What a better antibody looks like against a Helicobacter FeoA-like domain

The residue to look at first is a tyrosine near the start of the target's chain. It offers a flat aromatic face and a polar hydroxyl, and in the starting model both antibody chains touch it. The target is a ferrous iron transporter FeoA-like domain-containing protein from an unclassified Helicobacter, and the binder is an antibody Fv, with one heavy-chain and one light-chain variable domain. Every structure and every ranking here is computed; nothing has been measured in a lab.

Target sequence: MTLINAVHGKYYKIDKIDTKNQELINRFMSLGVYEGTVVTPAFETSLKQTYSVYIDGMQVALRRSEAKIIYIEEVVGEAVDNA

Starting antibody, heavy-chain then light-chain: VH: QVQLQESGAELVRPGASVKLSCKASGYTFTRGTMNWVKQRPGQGLEWIGNIFVGNENINYNQKFKDKATLTVDKSSNTAYIQLSSPTSEDSAVYYCTRTINLLFYWGQGTTLTVSA VL: DIQLTQSPALMSASPGEKVTMTCSASSSVPLFYWYQQKPRSSPKPWIYLTSFLESGVPARFSGSGSGTSYSLTISSMEAEDAATYYCQQANSPPFTFGGGTKLELK

The two are predicted to dock like this:
């Protein structure tokens, strides 16, 4: 599943980012968005064009096109601690 | 293992600007955020603000926006808080705390005493 | 700013008693934490993301809640559990703390 499918109130680990575009990868890394990062949806937008998540005390807004390439796995308990 | 080593206790006179430090080790310094928390004697905890080390973006608690300045030095893996124009109300323990993967790690705290 | 209100401010429990303390938020705060603090010590992370115990926290502790209402429970009080407990939200800045619940051994 990708970040566009994330449910508010749940926690996710980024499994992979499906792109070879190095500029986009570098932009994601500058925002703390990379494999192994634990994220949670801040809220759903009514327009579903922007996806806001919390990453390490920072709220990050992503376009739908960006969220679609970020693959996630739901995490619980100790998995969050080790992510 | 994340380790946060804060600077030693400070005794300053009112108005004498002071800069407290928090040296990080055991992790990639540019990942996550560094937060600062104030605790006056016998009182609760107040979040001052944080800095995302990678891009140096800062969130301040509005209460502290004119009091505190948060910075980092990436070459020394050190975060700083500078307190302008200290008064007796600024006498407190100041903690640095690191957020990574939605978890918080705490330093030991630095006691600041502001005394005439 | 999201206000967190802890209740009670002060409580006592005898060894073996069940302890429950609460923290209420002025708006929904899914990123929710508990800390234990003893005198002359830094706050220690205790429960993260509502219900997950930090490493080394005894299994008699549990956290629960959702939305605006959260609780910390000790199933059977032990002397070492006497401390002040703080809640914190990290949902939106400023990442506010509750006023604390001081738990004393009776």
């Amino acid at each position: 599943m990708t970040l566009i499918n994330a449910v508010h109130g749940k926690y996710y680990k980024i499994d992979k980012i499906d792109t070879k575009n190095q500029e986009l990868i570098n932009r994601f890394m500058s925002l703390g968005v990379y494999e192994g990062t634990v994220v949670t949806p801040a809220f759903e937008t009514s327009l579903k064009q922007t996806y806001s998540v919390y990453i390490d005390g920072m709220q990050v807004a992503l376009r739908r096109s960006e969220a679609k390439i970020i693959y996630i796995e739901e995490v619980v308990g100790e998995a969050v601690d080790n992510a | 293992q994340v380790q946060l080593q804060e600077s030693g206790a400070e005794l300053v006179r009112p108005g004498a600007s002071v800069k407290l430090s928090c040296k990080a080790s055991g992790y990639t310094f540019t990942r996550g955020t560094m937060n600062w928390v104030k605790q006056r004697p016998g009182q609760g905890l107040e979040w001052i603000g944080n800095i995302f080390v990678g891009n140096e973006n800062i969130n301040y608690n509005q209460k502290f926006k004119d009091k505190a300045t948060l910075t980092v030095d990436k070459s020394s893996n050190t975060a700083y808080i500078q307190l302008s124009s200290p008064t007796s109300e600024d006498s407190a323990v100041y903690y640095c705390t690191r957020t990574i993967n939605l978890l918080f790690y705490w330093g030991q705290g630095t006691t600041l005493t502001v005394s005439a | 700013d999201i206000q967190l209100t802890q209740s009670p401010a002060l409580m006592s429990a005898s060894p073996g008693e069940k302890v429950t303390m609460t923290c209420s938020a002025s708006s929904s705060v899914p990123l929710f934490y508990w800390y234990q603090q003893k005198p002359r010590s830094s706050p220690k992370p205790w429960i993260y993301l509502t219900s997950f115990l930090e490493s080394g926290v005894p299994a008699r502790f549990s956290g629960s809640g959702s939305g605006t209402s959260y609780s910390l429970t000790i199933s059977s009080m032990e002397a070492e559990d006497a401390a002040t407990y703080y809640c914190q939200q990290a949902n939106s800045p400023p990442f506010t703390f509750g006023g604390g619940t001081k738990l004393e051994l009776k």

Numbering simply counts along each chain as shown. The tyrosine is target Tyr11. Around it lie target Tyr54, a strand with Val38 and Val39, the Asp56-Gly57-Met58 stretch, and a tail running from Val75 to Ala83. In the starting model, heavy-chain CDR-H3 lies along Val38 and Asp56, while the light-chain covers Tyr11, Tyr54 and part of the tail. Each candidate below is compared with the running best at that point.

1. The first candidate puts methionine in place of heavy-chain Phe52, in CDR-H2. The phenylalanine packs against target Leu31 and Met58. The candidate ranks level with the running best, so the starting design stays. Met52 keeps both contacts, probably because it is also a large, hydrophobic side chain.

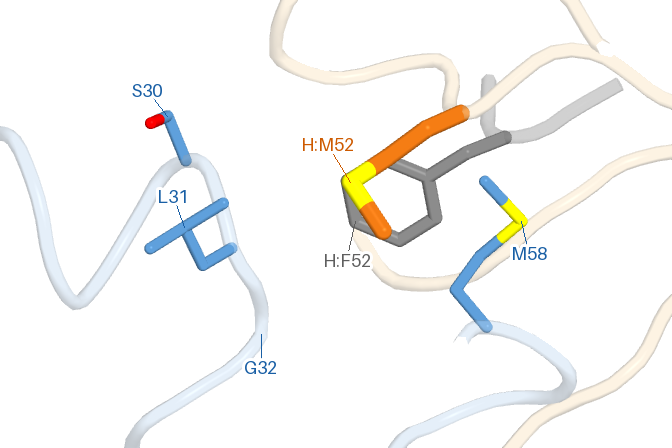
Heavy-chain Phe52 (gray) and the methionine that replaces it (orange), with target Ser30, Leu31, Gly32 and Met58 in blue. The close-ups each come from a single predicted structure, whose polar contacts are dashed; the description keeps to bonds found in a majority of the models.

2. Two light-chain mutations come together here: valine in place of Pro30 in CDR-L1, and threonine in place of Ser92 in CDR-L3. Pro30 makes a backbone hydrogen bond to target Tyr11, and Ser92 has no steady contact with the target. The pair ranks higher and becomes the running best. Val30 keeps the backbone bond and now packs on target His8 and Tyr54, while Thr92 still has no steady contact. The added hydrophobic contact from valine is a plausible reason, though the pair is not separated.

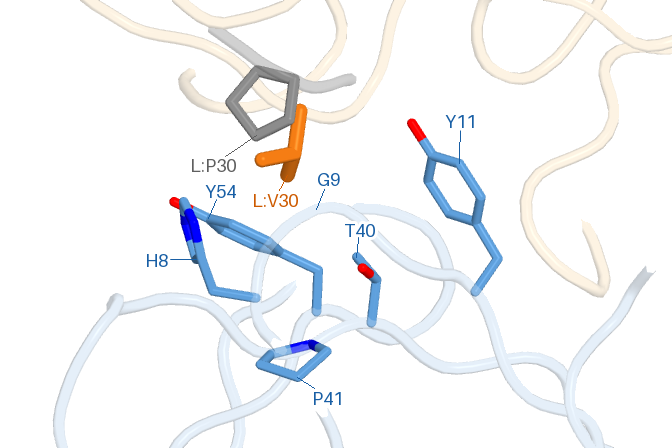
Valine in place of light-chain Pro30, beside target His8, Gly9, Tyr11, Thr40, Pro41 and Tyr54.

3. Next is histidine in place of heavy-chain Tyr27, in CDR-H1, a residue with no steady contact to the target. This mutation is expected neither to help nor to hurt, and the running best is unchanged. His27 does gain a side-chain hydrogen bond to the backbone of Ala83, the last residue of the target chain shown. The contacts don't say why that extra bond brings no predicted benefit.

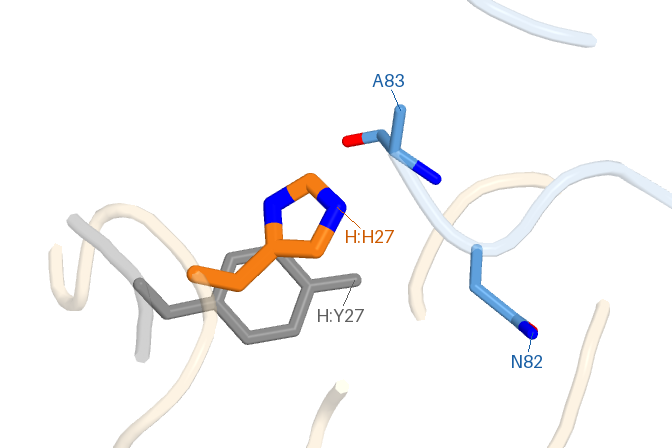
Histidine in place of heavy-chain Tyr27, near target Asn82 and Ala83.

4. This candidate carries alanine in place of light-chain Leu49, in CDR-L2, where the leucine packs on target Tyr11. It ranks lower and is not kept. Ala49 still reaches Tyr11, but it is a much smaller side chain and probably covers less of the ring. Nearby, heavy-chain Arg31 gains a salt bridge with target Asp56, yet heavy-chain Leu102 loses its backbone hydrogen bond to that same residue.

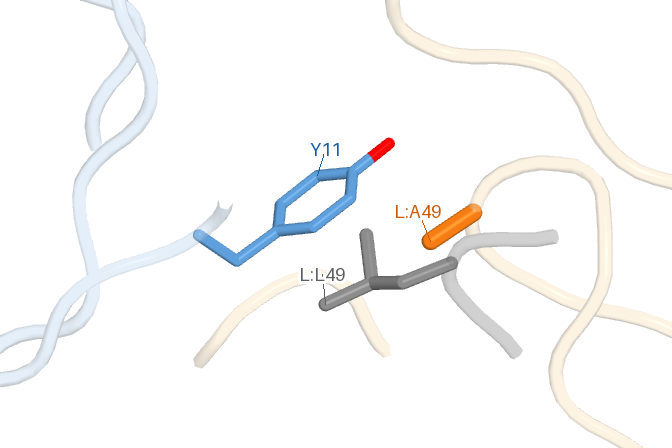
Alanine in place of light-chain Leu49, against target Tyr11.

5. Two serines arrive together: one in place of heavy-chain Ile100 in CDR-H3, the other in place of light-chain Phe95 in CDR-L3. Ile100 only grazes target Asp56 and Asn82, while Phe95 packs on target Gly57. The double mutation is predicted to destabilize the complex, so the running best stands. Ser95 loses steady contact altogether, and Ser100 has just a light touch on Asp56. Both changes remove hydrophobic bulk, which may be the problem, but the model can't say which one matters more.

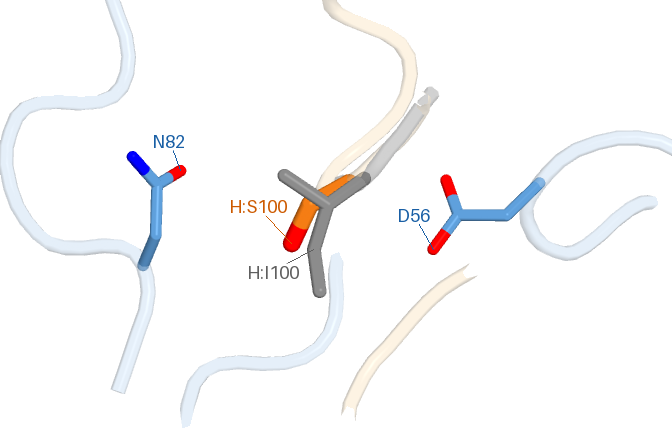
Serine in place of heavy-chain Ile100, near target Asp56 and Asn82.

6. Heavy-chain position 100 changes again, this time to phenylalanine in place of Ile100, along with aspartate in place of light-chain Asn91 in CDR-L3. The isoleucine still only brushes target Asp56 and Asn82, and Asn91 packs on target Tyr54. Together the two mutations are expected to enhance affinity, and both are carried forward. Phe100 now packs on target Asn82 and Ala83, while Asp91 stays against Tyr54 much as asparagine did. The larger aromatic side chain probably explains the new tail contact, though credit for the ranking can't be assigned to either mutation alone.

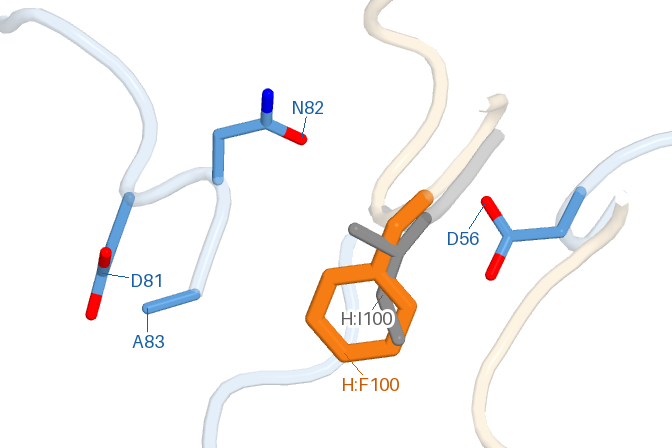
Phenylalanine in place of heavy-chain Ile100, with target Asp56, Asp81, Asn82 and Ala83.

7. Here valine takes the place of heavy-chain Asn101, in the middle of CDR-H3. The asparagine side chain hydrogen-bonds to the backbone of target Gly36, Val38 and Asp81 and packs on Thr37 and Val38, while its own backbone bonds to Asp56. The candidate ranks far lower and is dropped. The model no longer settles on a reliable placement for the antibody, so there are no new contacts to read. Valine's side chain can't form hydrogen bonds, and losing that whole set is the likely reason.

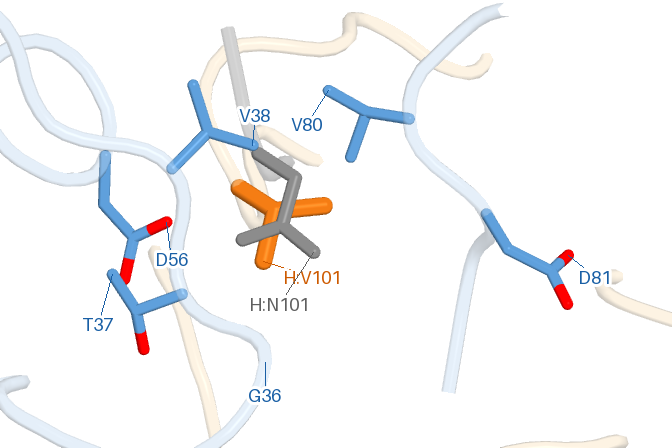
Valine in place of heavy-chain Asn101, with target Gly36, Thr37, Val38, Asp56, Val80 and Asp81.

8. Two light-chain mutations again: phenylalanine in place of Val30 in CDR-L1, and threonine in place of Tyr48, a framework residue. Val30 packs on target His8 and Tyr54 and bonds to Tyr11 through its backbone; Tyr48's side chain hydrogen-bonds to the backbone of target Glu78. The pair is predicted to destabilize the complex strongly, and neither mutation is kept. Phe30 actually touches more of the target, adding Gly9, Tyr11 and Thr40, but Thr48 has no steady contact. The loss of Tyr48's reach to the tail is a reasonable suspect, not a proven one, since the two changes were never split.

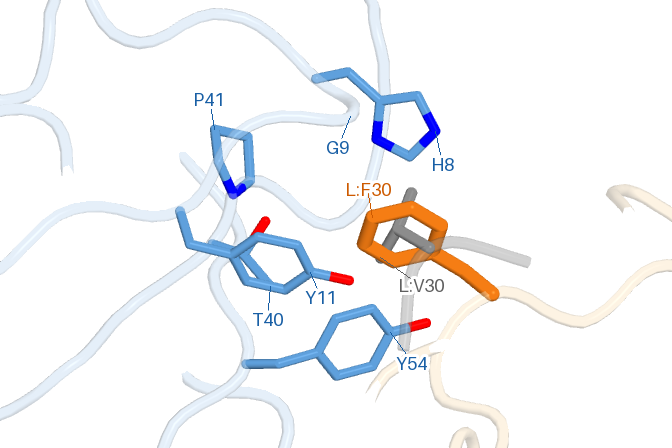
Phenylalanine in place of light-chain Val30, with target His8, Gly9, Tyr11, Thr40, Pro41 and Tyr54.

9. Heavy-chain position 52 in CDR-H2 returns, now with aspartate in place of Phe52, which packs on target Gly57 and Met58 in the running best. Expect this one to hurt badly: it ranks far lower and goes no further. Asp52 has only a faint contact with Met58. A small, charged side chain is a poor match for hydrophobic methionine, which also fits the level result when the replacement was methionine.

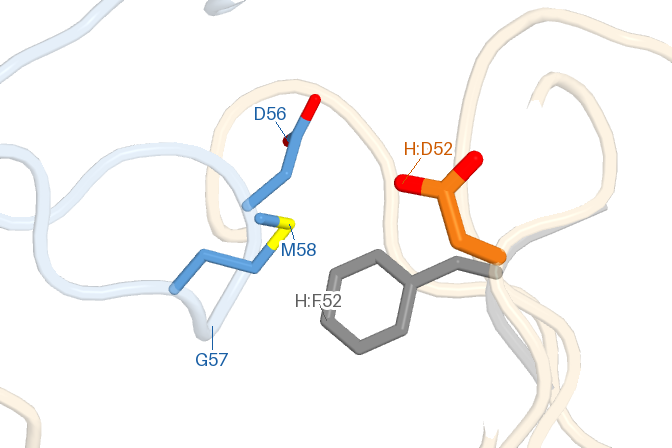
Aspartate in place of heavy-chain Phe52, with target Asp56, Gly57 and Met58.

10. This candidate pairs arginine in place of heavy-chain Gly26, in CDR-H1, with serine in place of light-chain Thr92, in CDR-L3. Gly26 has no steady target contact, and Thr92 only skims Tyr54. The ranking barely moves, so the running best remains. Neither new residue makes a steady contact, which suggests that both positions sit at the margin of the interface.

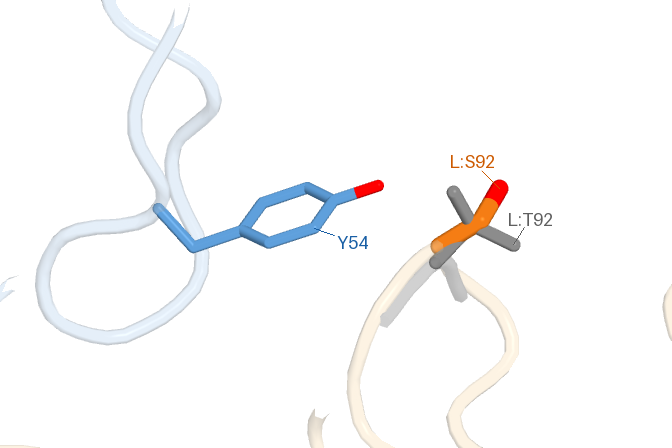
Serine in place of light-chain Thr92, near target Tyr54.

11. In CDR-H3, arginine replaces heavy-chain Leu102. The leucine packs on target Val38, Val39 and Ile55, and its backbone hydrogen-bonds to Asp56. The mutation is expected to reduce affinity sharply and is not kept. As with valine at 101, the model finds no dependable placement. The likely reason is a positive charge forced into a hydrophobic patch.

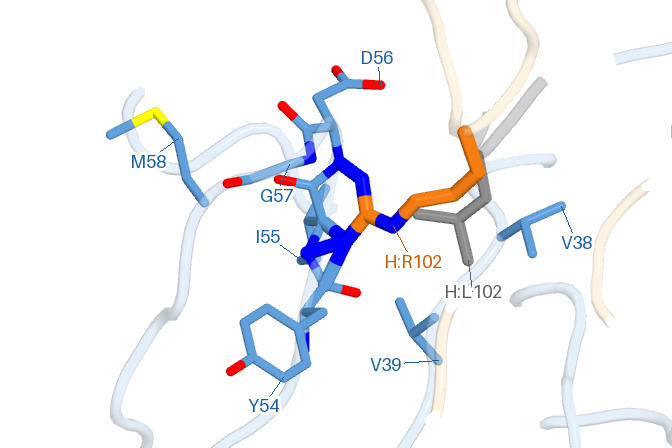
Arginine in place of heavy-chain Leu102, with target Val38, Val39, Tyr54, Ile55, Asp56, Gly57 and Met58.

12. Leucine takes the place of heavy-chain Thr99, also in CDR-H3, where the threonine packs on target Asp56. The candidate ranks higher and becomes the running best. Leu99 still packs on Asp56, and light-chain Leu31 picks up a contact with Tyr11, while Asn101 and Leu102 each lose one packing contact. These contacts don't clearly account for the gain; leucine's larger hydrophobic surface may contribute.

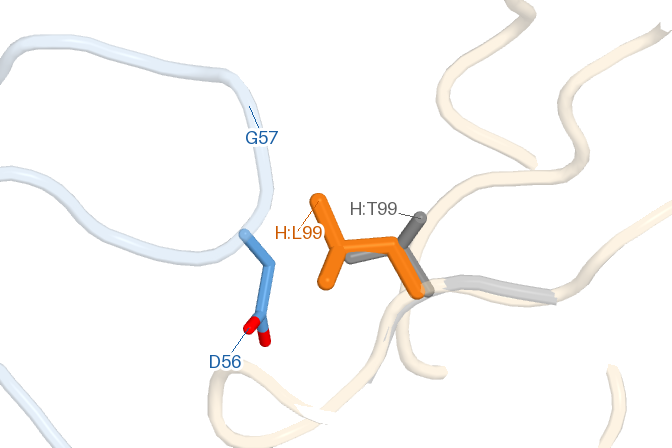
Leucine in place of heavy-chain Thr99, with target Asp56 and Gly57.

13. Another CDR-H3 mutation places arginine in place of heavy-chain Leu103, which has only a slight contact with target Ala79. It is predicted to stabilize the complex and is carried forward. Arg103 packs on target Val80, and Leu102 regains its contact with Ile55. The tail also carries acidic Glu78 and Asp81, so a positive charge may suit this area, although the model shows no salt bridge.

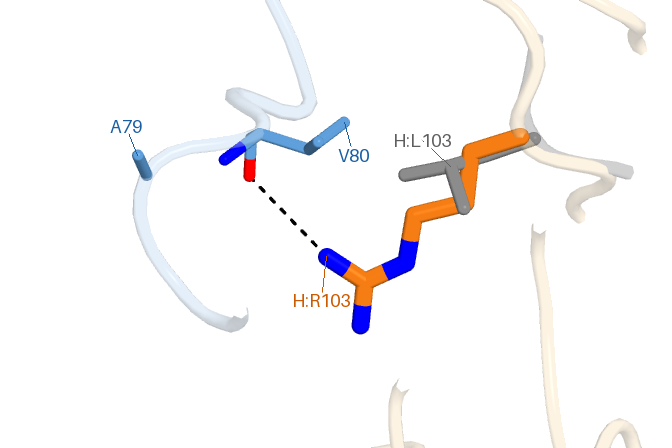
Arginine in place of heavy-chain Leu103, with target Ala79 and Val80.

14. Arginine now appears on the light-chain, in place of Phe52 in CDR-L2. The phenylalanine packs on target Tyr11, Val75, Val76 and Gly77. The candidate ranks lower, and the running best holds. Arg52 does form side-chain hydrogen bonds to the backbone of Val75 and Gly77, but the broad packing is gone. Those bonds apparently don't repay the lost aromatic, hydrophobic contact.

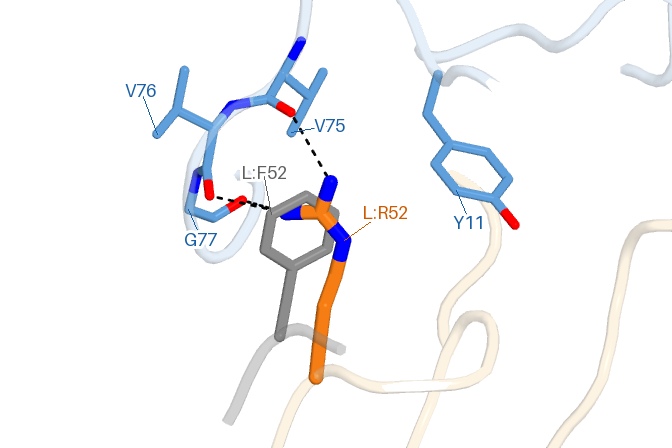
Arginine in place of light-chain Phe52, with target Tyr11, Val75, Val76 and Gly77.

15. Isoleucine replaces heavy-chain Thr33, in CDR-H1, where the threonine lightly touches target Asp56. The complex is predicted to be much less stable, and the mutation is rejected. Ile33 packs more fully on Asp56, yet Leu102 loses contacts with Thr40 and Ile55, and light-chain Leu31 lets go of Tyr11. The bulkier, nonpolar side chain may disturb its neighbors, but the contacts only partly explain so large a drop.

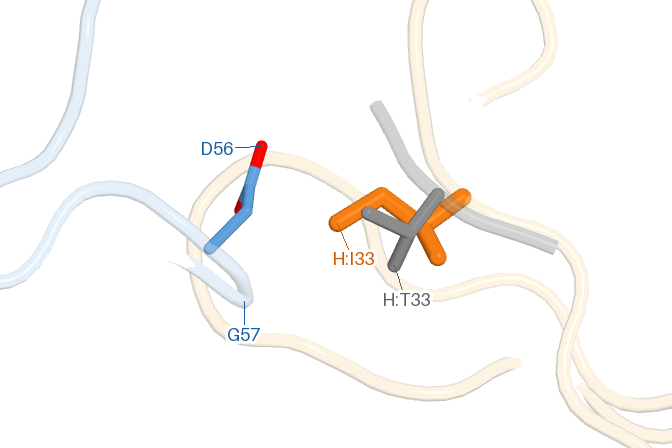
Isoleucine in place of heavy-chain Thr33, with target Asp56 and Gly57.

The overall best is therefore the thirteenth candidate, which ranks far above the starting design. It carries Leu99, Phe100 and Arg103 on the heavy-chain and Val30, Asp91 and Thr92 on the light-chain.

Best design, heavy-chain then light-chain: VH: QVQLQESGAELVRPGASVKLSCKASGYTFTRGTMNWVKQRPGQGLEWIGNIFVGNENINYNQKFKDKATLTVDKSSNTAYIQLSSPTSEDSAVYYCTRLFNLRFYWGQGTTLTVSA VL: DIQLTQSPALMSASPGEKVTMTCSASSSVVLFYWYQQKPRSSPKPWIYLTSFLESGVPARFSGSGSGTSYSLTISSMEAEDAATYYCQQADTPPFTFGGGTKLELK

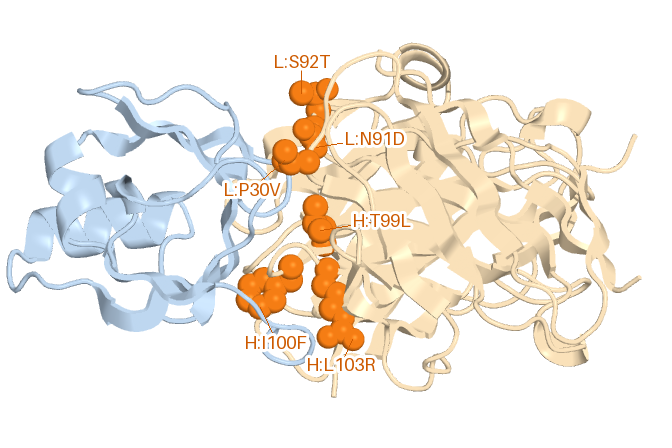
The whole final complex, target in pale blue and binder in pale orange, with the side chains that differ from the start as orange spheres.

So what does this target want? The predictions favor a CDR-H3 that does two jobs side by side: an asparagine at heavy-chain 101 to hydrogen-bond with the target's backbone, and a hydrophobic leucine at 102 to fill the patch formed by Val38, Val39 and Ile55. Valine at 101 and arginine at 102 both fare very badly. Next to them, leucine at 99 and arginine at 103 are each favored on their own evidence, while phenylalanine at 100 looks good only as part of a pair. Heavy-chain 52 needs a large hydrophobic side chain over Met58, phenylalanine or methionine, and not an acid. Threonine is the safer choice at heavy-chain 33.

On the light-chain, the predictions favor leucine at 49 against Tyr11 and phenylalanine at 52 across Tyr11 and the Val75-Gly77 stretch. Valine at 30 is promising, and Tyr48 and Phe95 look worth keeping, but the evidence for these three comes from paired mutations. The general caution is to avoid trading hydrophobic packing for charge at the center of this site. An arginine is favored at heavy-chain 103, near the acidic tail, but not at heavy-chain 102 or light-chain 52.